The target is the N-terminal domain of a NifU-like protein, from a family that helps assemble iron-sulfur clusters. Its binding site combined an N-terminal stretch, running from greasy side chains into charged ones, with an acidic patch later in the chain.

Target sequence: MKLDSMYQEVILDHYKNPHGRGLRDGDAEVHHVNPTCGDEITLRVKYDGSTISDVSYEGQGCSISQASASVLNDLLVGKDLAQAQRIQETFLELMQSKGRIEPDDAMEEVLEDAVAFAGVSKYPARVKCALLSWMAWKDATAQALDGADAEKETTA

The binder was an 80-residue minibinder that met this site with its second and third helices.

Starting binder: SRVRREAERILREVEEGARTIKDPEERARHVERKAYLALRMMRENEGNPEDYEIARKAFYRALRVFYRLFLAYKRAKAAQ

The two are predicted to dock like this:
């Protein structure tokens, strides 16, 4: 039985049929480059209160980085910030596991399609590809929150 | 539609096999085969967004059932 081969098909599906690709208006925009492989992403995030109302992106790179951005869009759009941070922390934990974590039912419930990346954690260079969009989202969120605080403080 | 009817049939067979097949290996392999059928249907319908999404949902649901049954099979094998 070949669970890993089916996870590769999930990654390929998200690579070929990306969710959320195409830049749309947002509250913040960032551009990140993975210096190891040259993968790059431009990512925008939009909030409605504390809820992520949209994540959009464009980029170039390997199938891992592009599939990860698609999965991020599926997981985070519609979540509040606290939920999204827990999801990101769980994915980071999986990616840092060096292949030593086999996702259980609880982790699969949190990460959904992202559990397909469990095998990627064995390869340090590929881990950076998988994390590119997530670090971009974290950065864009920080900028969106800083912008919201500055705007509120300067109330016109 | 034809894809929706086939996806529904695949998922019924997943559920029935998971419930009724007692041997852990046979049960996991049954659901594995159904997940591959849904994957094939997904690939065959890449040009039709509505049918593709129906097939994709069936594949992802079957895969989640297979994952649980695969873990149960591994535990049963390790106990022998």
């Amino acid at each position: 039985m070949k669970l890993d081969s089916m996870y590769q098909e999930v990654i390929l599906d998200h690579y070929k049929n990306p969710h959320g690709r195409g830049l749309r208006d947002g509250d913040a925009e960032v551009h990140h480059v993975n210096p190891t492989c040259g993968d790059e992403i431009t990512l925008r995030v939009k909030y409605d209160g504390s809820t992520i109302s949209d994540v959009s992106y464009e980029g170039q790179g390997c199938s891992i980085s592009q599939a990860s951005a698609s999965v991020l869009n599926d997981l985070l759009v519609g979540k509040d910030l606290a939920q999204a941070q827990r999801i990101q922390e769980t994915f980071l934990e999986l990616m840092q596991s060096k292949g030593r974590i086999e996702p259980d039912d609880a982790m699969e419930e949190v990460l959904e399609d992202a559990v397909a990346f469990a095998g990627v954690s064995k390869y340090p260079a590929r881990v950076k590809c998988a994390l590119l969009s997530w670090m971009a989202w974290k950065d864009a969120t920080a900028q969106a929150l800083d912008g919201a605080d500055a705007e509120k403080e300067t109330t016109a | 539609s034809r894809v929706r009817r086939e996806a529904e049939r695949i998922l019924r067979e997943v559920e029935e096999g998971a419930r009724t097949i007692k041997d852990p290996e046979e049960r996991a392999r049954h659901v594995e085969r159904k997940a591959y059928l849904a994957l094939r249907m997904m690939r065959e319908n890449e040009g039709n967004p509505e049918d593709y999404e129906i097939a994709r949902k069936a594949f992802y649901r079957a895969l989640r059932v297979f994952y649980r049954l695969f873990l149960a099979y591994k535990r049963a094998k390790a106990a022998q």

All structures and outcomes here were computed rather than measured, so real binding may differ. Each mutant was built on, and compared with, the best binder up to that point, called the current lead.

## Mutant 1: R64G

R64, on helix 3, formed salt bridges with the target's E108 and D113. The R64G variant showed reduced predicted binding and was dropped. Glycine made no steady contact and nearby contacts faded, probably because an anchor to the acidic patch was gone.

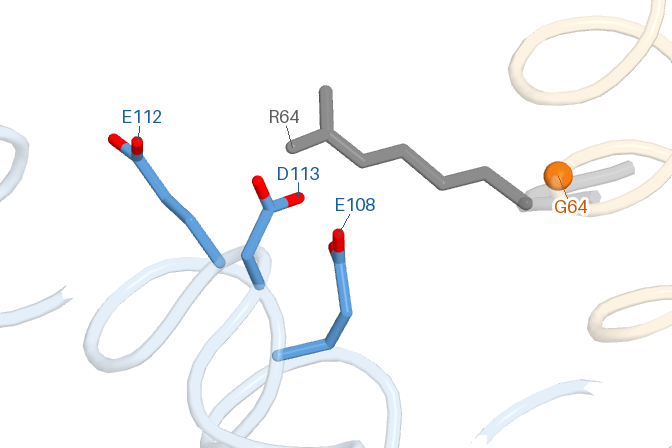
R64G beside target E108, E112 and D113, with the old side chain gray, the new one orange and target residues blue. Dashes in these pictures mark polar contacts in a single prediction; the text follows the consensus of the predictions, so the two can differ.

## Mutant 2: R29K

R29, on helix 2, rested against the target's M1. With R29K, predicted binding strength held about steady. Lysine kept the contact, suggesting that either long side chain would serve. The current lead stayed.

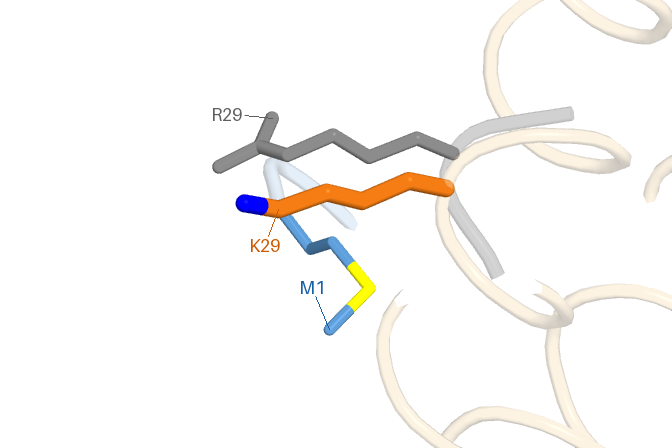
R29K beside target M1.

## Mutant 3: L39G+R64W

L39, on helix 2, leaned on the target's E9, while R64 paired with its E108 and D113. Modelled engagement fell below the current lead's. Glycine only grazed E9, and tryptophan lay against the target's D113 and V115 without salt bridges. Either loss could have mattered.

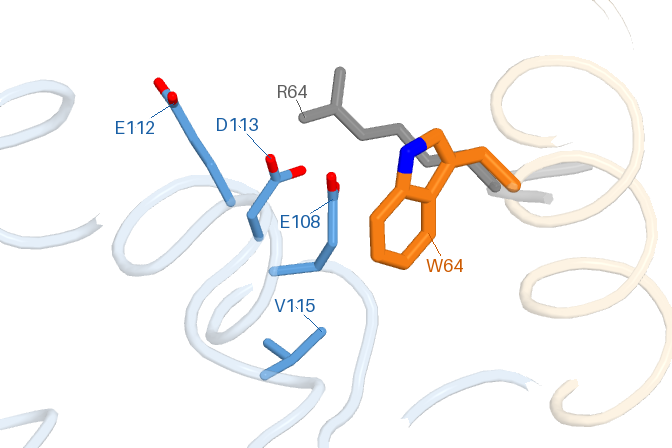
R64W near target E108, D113 and V115.

## Mutant 4: R56Y

R56, on helix 3, formed a salt bridge with the target's D13. This variant showed sharply reduced predicted binding. Tyrosine still touched D13, but a neutral ring apparently could not replace the charge pairing.

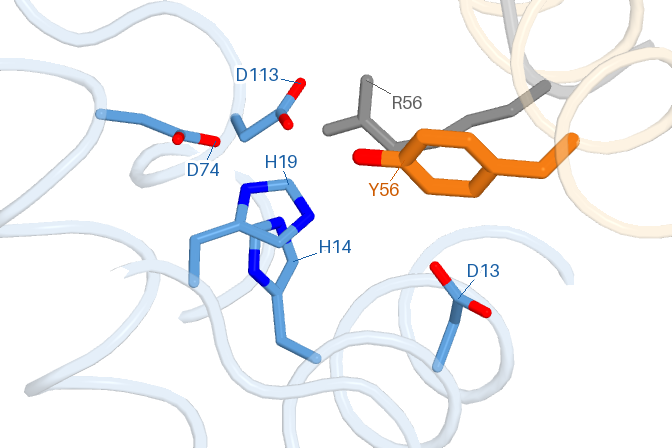
R56Y near target D13, H14 and H19.

## Mutant 5: L71I

L71, on helix 3, touched the target's E102. For L71I, expected binding strength was essentially unchanged. Isoleucine, equally large and greasy, made the same contact, and the change was not kept.

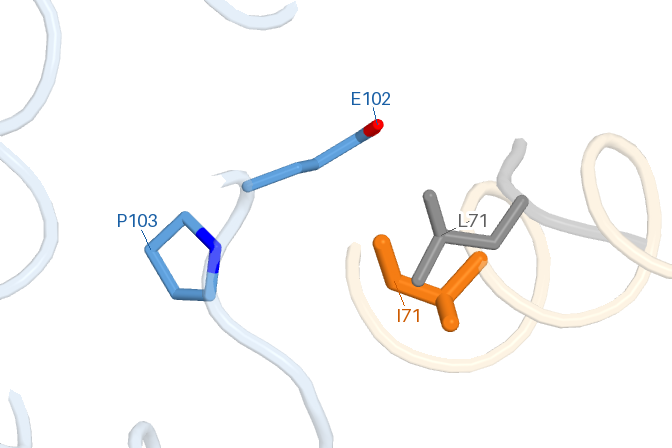
L71I beside target E102 and P103.

## Mutant 6: L71F

Here the same leucine, next to the target's E102, became phenylalanine. Modelled engagement improved, and this mutant became the current lead. The ring reached the target's L3, P103, D104, D105 and E108, probably covering surface that leucine could not. Elsewhere, binder R43 gained a salt bridge to target D13, while binder E32 let go of the target's N-terminus.

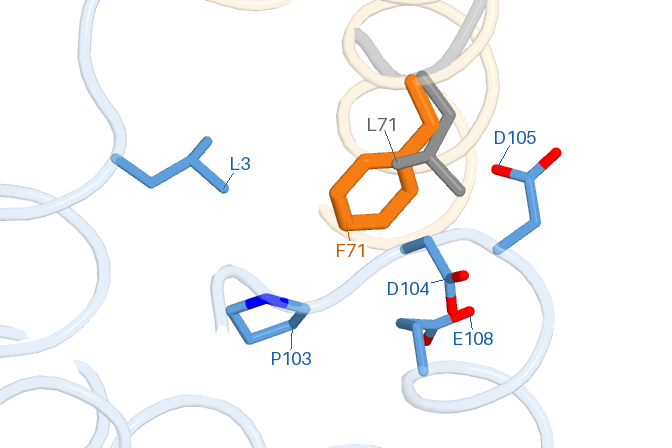
L71F near target L3, P103, D105 and E108, with the old binder laid onto the new pose.

## Mutant 7: M42V+L63M

M42, on helix 2, touched the target's D13, and L63, on helix 3, its M6. The variant showed much weaker predicted binding. Methionine at 63 added the target's V10, but the shorter valine at 42 lost its contact, and neighboring R43 also released D13. Loosening there may have outweighed the gain.

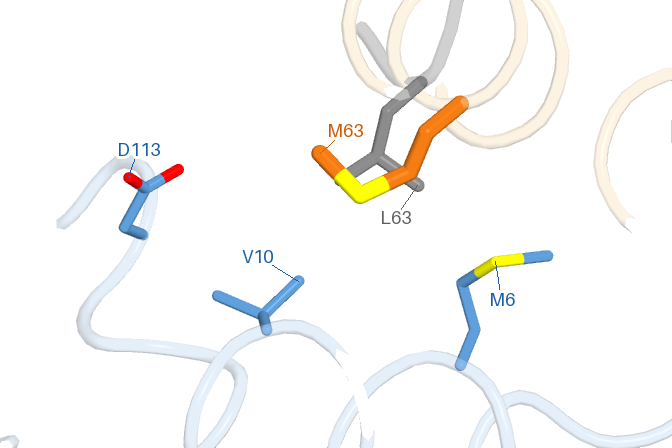
L63M near target M6, V10 and D113.

## Mutant 8: L63V+R75N

L63 sat against the target's M6, and R75, on helix 3, formed a salt bridge with its D105. Predicted binding strength shrank. Valine still reached M6, whereas asparagine held nothing steadily. The lost charge pair was a plausible cause, though neither change was tried alone.

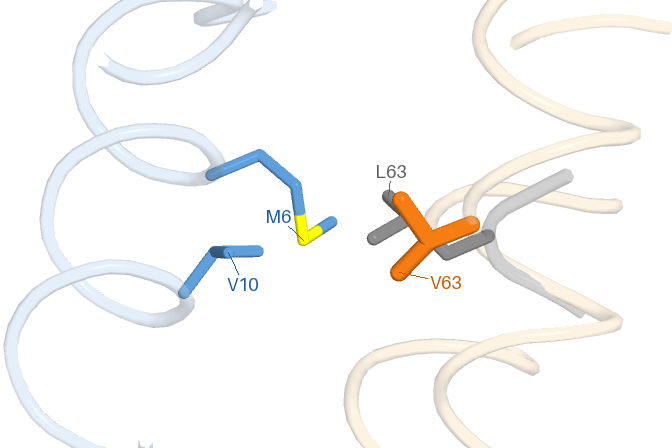
L63V beside target M6 and V10.

## Mutant 9: Y60R

Y60, on helix 3, lay across the target's V10, D13 and D113 and hydrogen-bonded to D13. Modelled engagement dropped far below the current lead's. Arginine formed salt bridges with both aspartates but left V10, so the ring's packing seemed to be worth more than added charge.

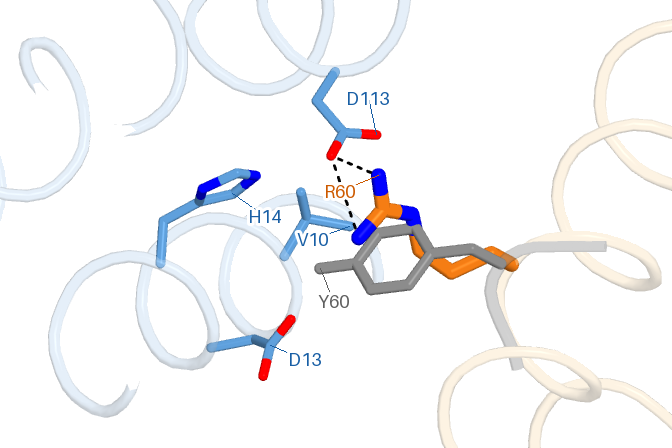
Y60R near target V10, D13 and D113.

## Mutant 10: R56L

In the current lead, R56 paired with the target's D13 and hydrogen-bonded to its H19. R56L showed greatly reduced predicted binding. No reliable binding arrangement emerged, so new contacts could not be read. As with tyrosine, removing the positive charge was the likely problem.

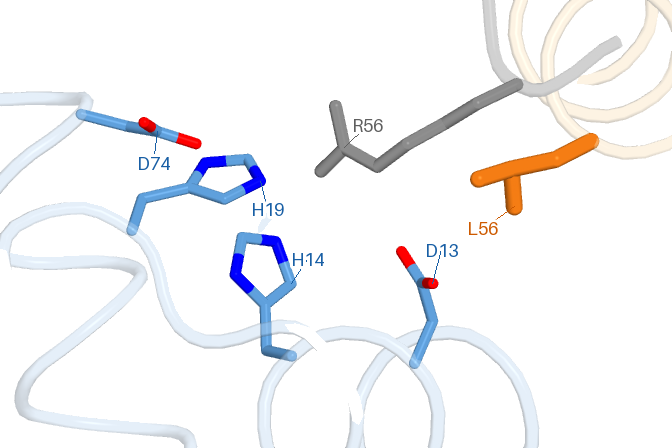
R56L near target D13, H14 and H19.

## Mutant 11: A28S+F71Y

A28, on helix 2, touched the target's M1, and F71 spanned its L3, P103 to D105, and E108. Expected binding strength fell steeply. Serine kept M1, but tyrosine touched only E102 and P103. Its hydroxyl may have displaced the ring, although serine could share the blame.

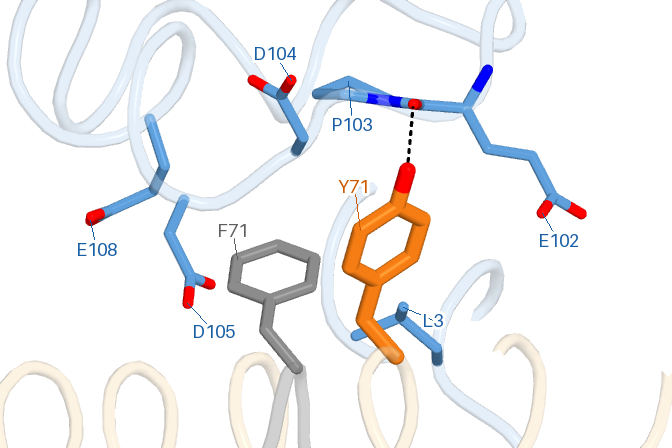
F71Y near target L3, E102, P103 and E108.

## Mutant 12: F71K+Y73F

F71 covered the target's L3 and acidic patch, while Y73, also on helix 3, touched its M1. Modelled engagement was far poorer. Phenylalanine at 73 kept M1, but lysine at 71 offered just a hydrogen bond to the target's P103 backbone. Lost ring packing was the likelier cause, though it was not isolated.

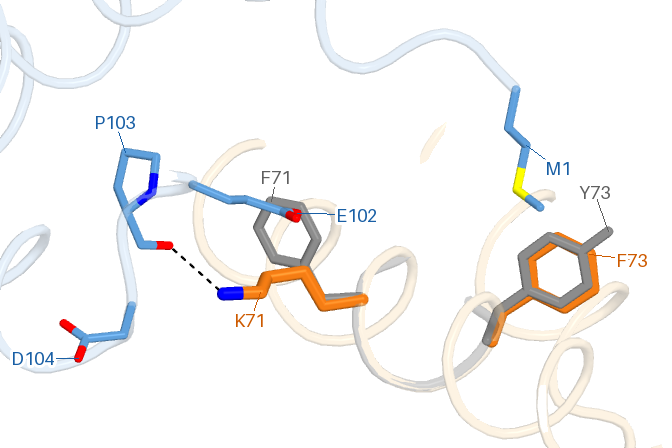
F71K+Y73F near target M1, E102 and P103, with the old binder laid onto the new pose.

## Mutant 13: R43Y+F66A

R43, on helix 2, formed salt bridges with the target's E9 and D13, and F66, on helix 3, nestled against its M1 and L3. The variant showed much lower predicted binding. The binder shifted, with tyrosine hydrogen-bonding to E9 and alanine scarcely reaching L3. Losing charge pairing and hydrophobic bulk together may have unseated it.

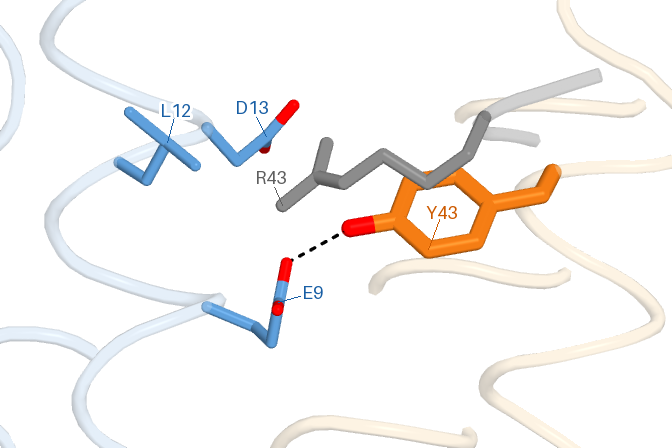
R43Y near target E9, L12 and D13.

## Mutant 14: R29I+F70L

R29 touched the target's M1, and F70, on helix 3, both its M1 and L3. Predicted binding strength plunged. The complex was too uncertain for contacts to explain why, though both changes trimmed side chains around the target's N-terminus.

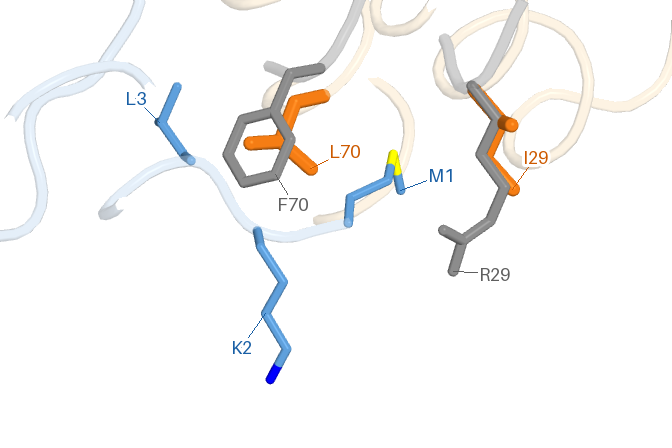
R29I+F70L near target M1, K2 and L3.

## Mutant 15: M42Y+Y67R

M42 touched the target's D13, while Y67, on helix 3, contacted its L3, Y7, E108 and V115. Modelled engagement declined. Arginine kept L3, hydrogen-bonded to the target's P103 backbone and formed salt bridges with its D105 and E108. Tyrosine at 42 still touched D13, but its bulk may have disturbed binder R43, which lost that partner.

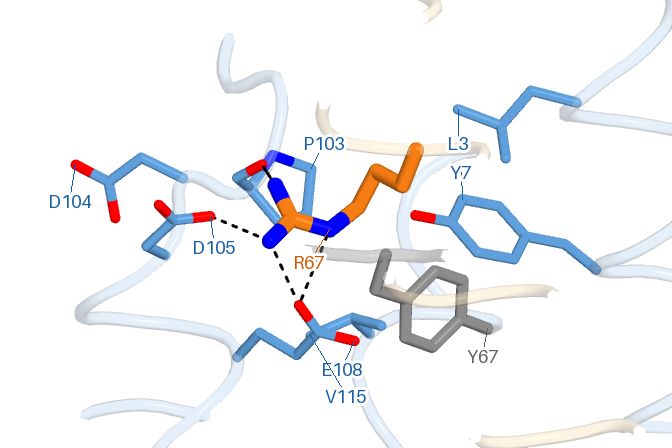
Y67R near target L3, P103, D105 and E108.

## Mutant 16: Y36S

Y36, on helix 2, covered the target's M6. The Y36S variant showed far weaker predicted binding. Serine hardly reached M6 and was probably too short to shield that greasy side chain.

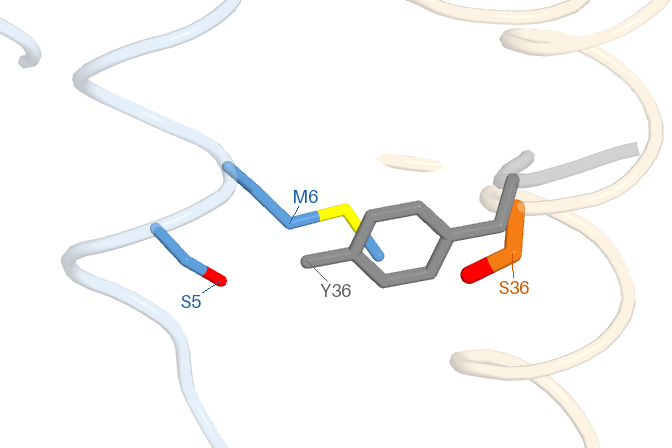
Y36S beside target S5 and M6.

## Mutant 17: F59L

F59, on helix 3, sat against the target's M6 and V10. For F59L, expected binding strength dropped sharply. No trustworthy complex was obtained, but leucine may have been too small for this hydrophobic spot.

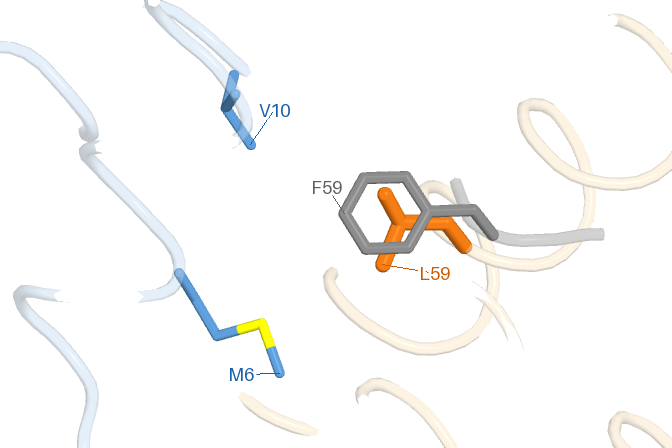
F59L beside target M6 and V10.

## Mutant 18: Y36K+Y67R

Y36 covered the target's M6, and Y67 contacted its L3, Y7, E108 and V115. Modelled engagement rose above the current lead's, and both changes were kept. Lysine, unlike serine, maintained the M6 contact, probably through its long carbon chain. R67 again bonded to the target's P103 backbone, D105 and E108, and binder E32 regained the target's N-terminus. Since Y67R had fared worse alongside M42Y and neither change here was tried alone, the credit belonged to the pair.

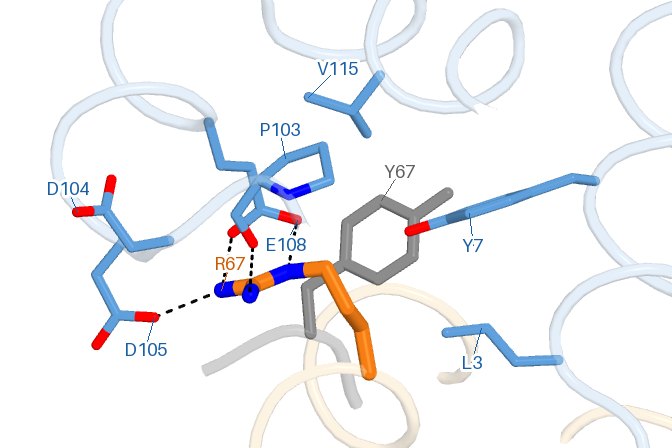
Y67R near target L3, Y7, D105 and E108.

## What this target wants

The best design overall carried Y36K+Y67R+L71F. It had a confidently modelled interface and was predicted to bind far better than the starting binder.

Final binder: SRVRREAERILREVEEGARTIKDPEERARHVERKAKLALRMMRENEGNPEDYEIARKAFYRALRVFRRLFFAYKRAKAAQ

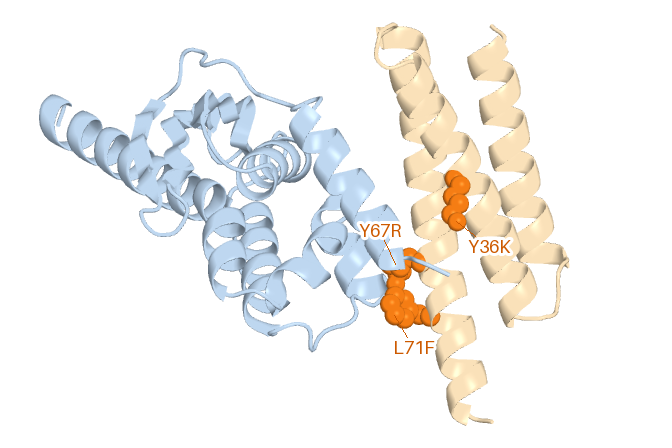
The final complex, with the target pale blue, the binder pale orange and side chains that differ from the start as orange spheres.

The predictions favored broad hydrophobic cover for the target's M1, L3, M6 and V10. Binder F59, Y60 and F71 had the clearest support, with F66 and F70 implicated only through paired changes. Position 36 appeared to need enough length to cover M6.

Around that core, the predictions favored arginines facing the target's acids: R56 at D13, R64 at D113 and, less certainly, R43 at E9 and R67 at D105 and E108. Position 29 tolerated lysine as well as arginine.

They disfavored shrinking the side chains that cover the greasy stretch and removing the charge at 56 or 64. Nor did every acidic neighbor call for a positive charge: at 60, and probably at 71, the predictions preferred an aromatic ring.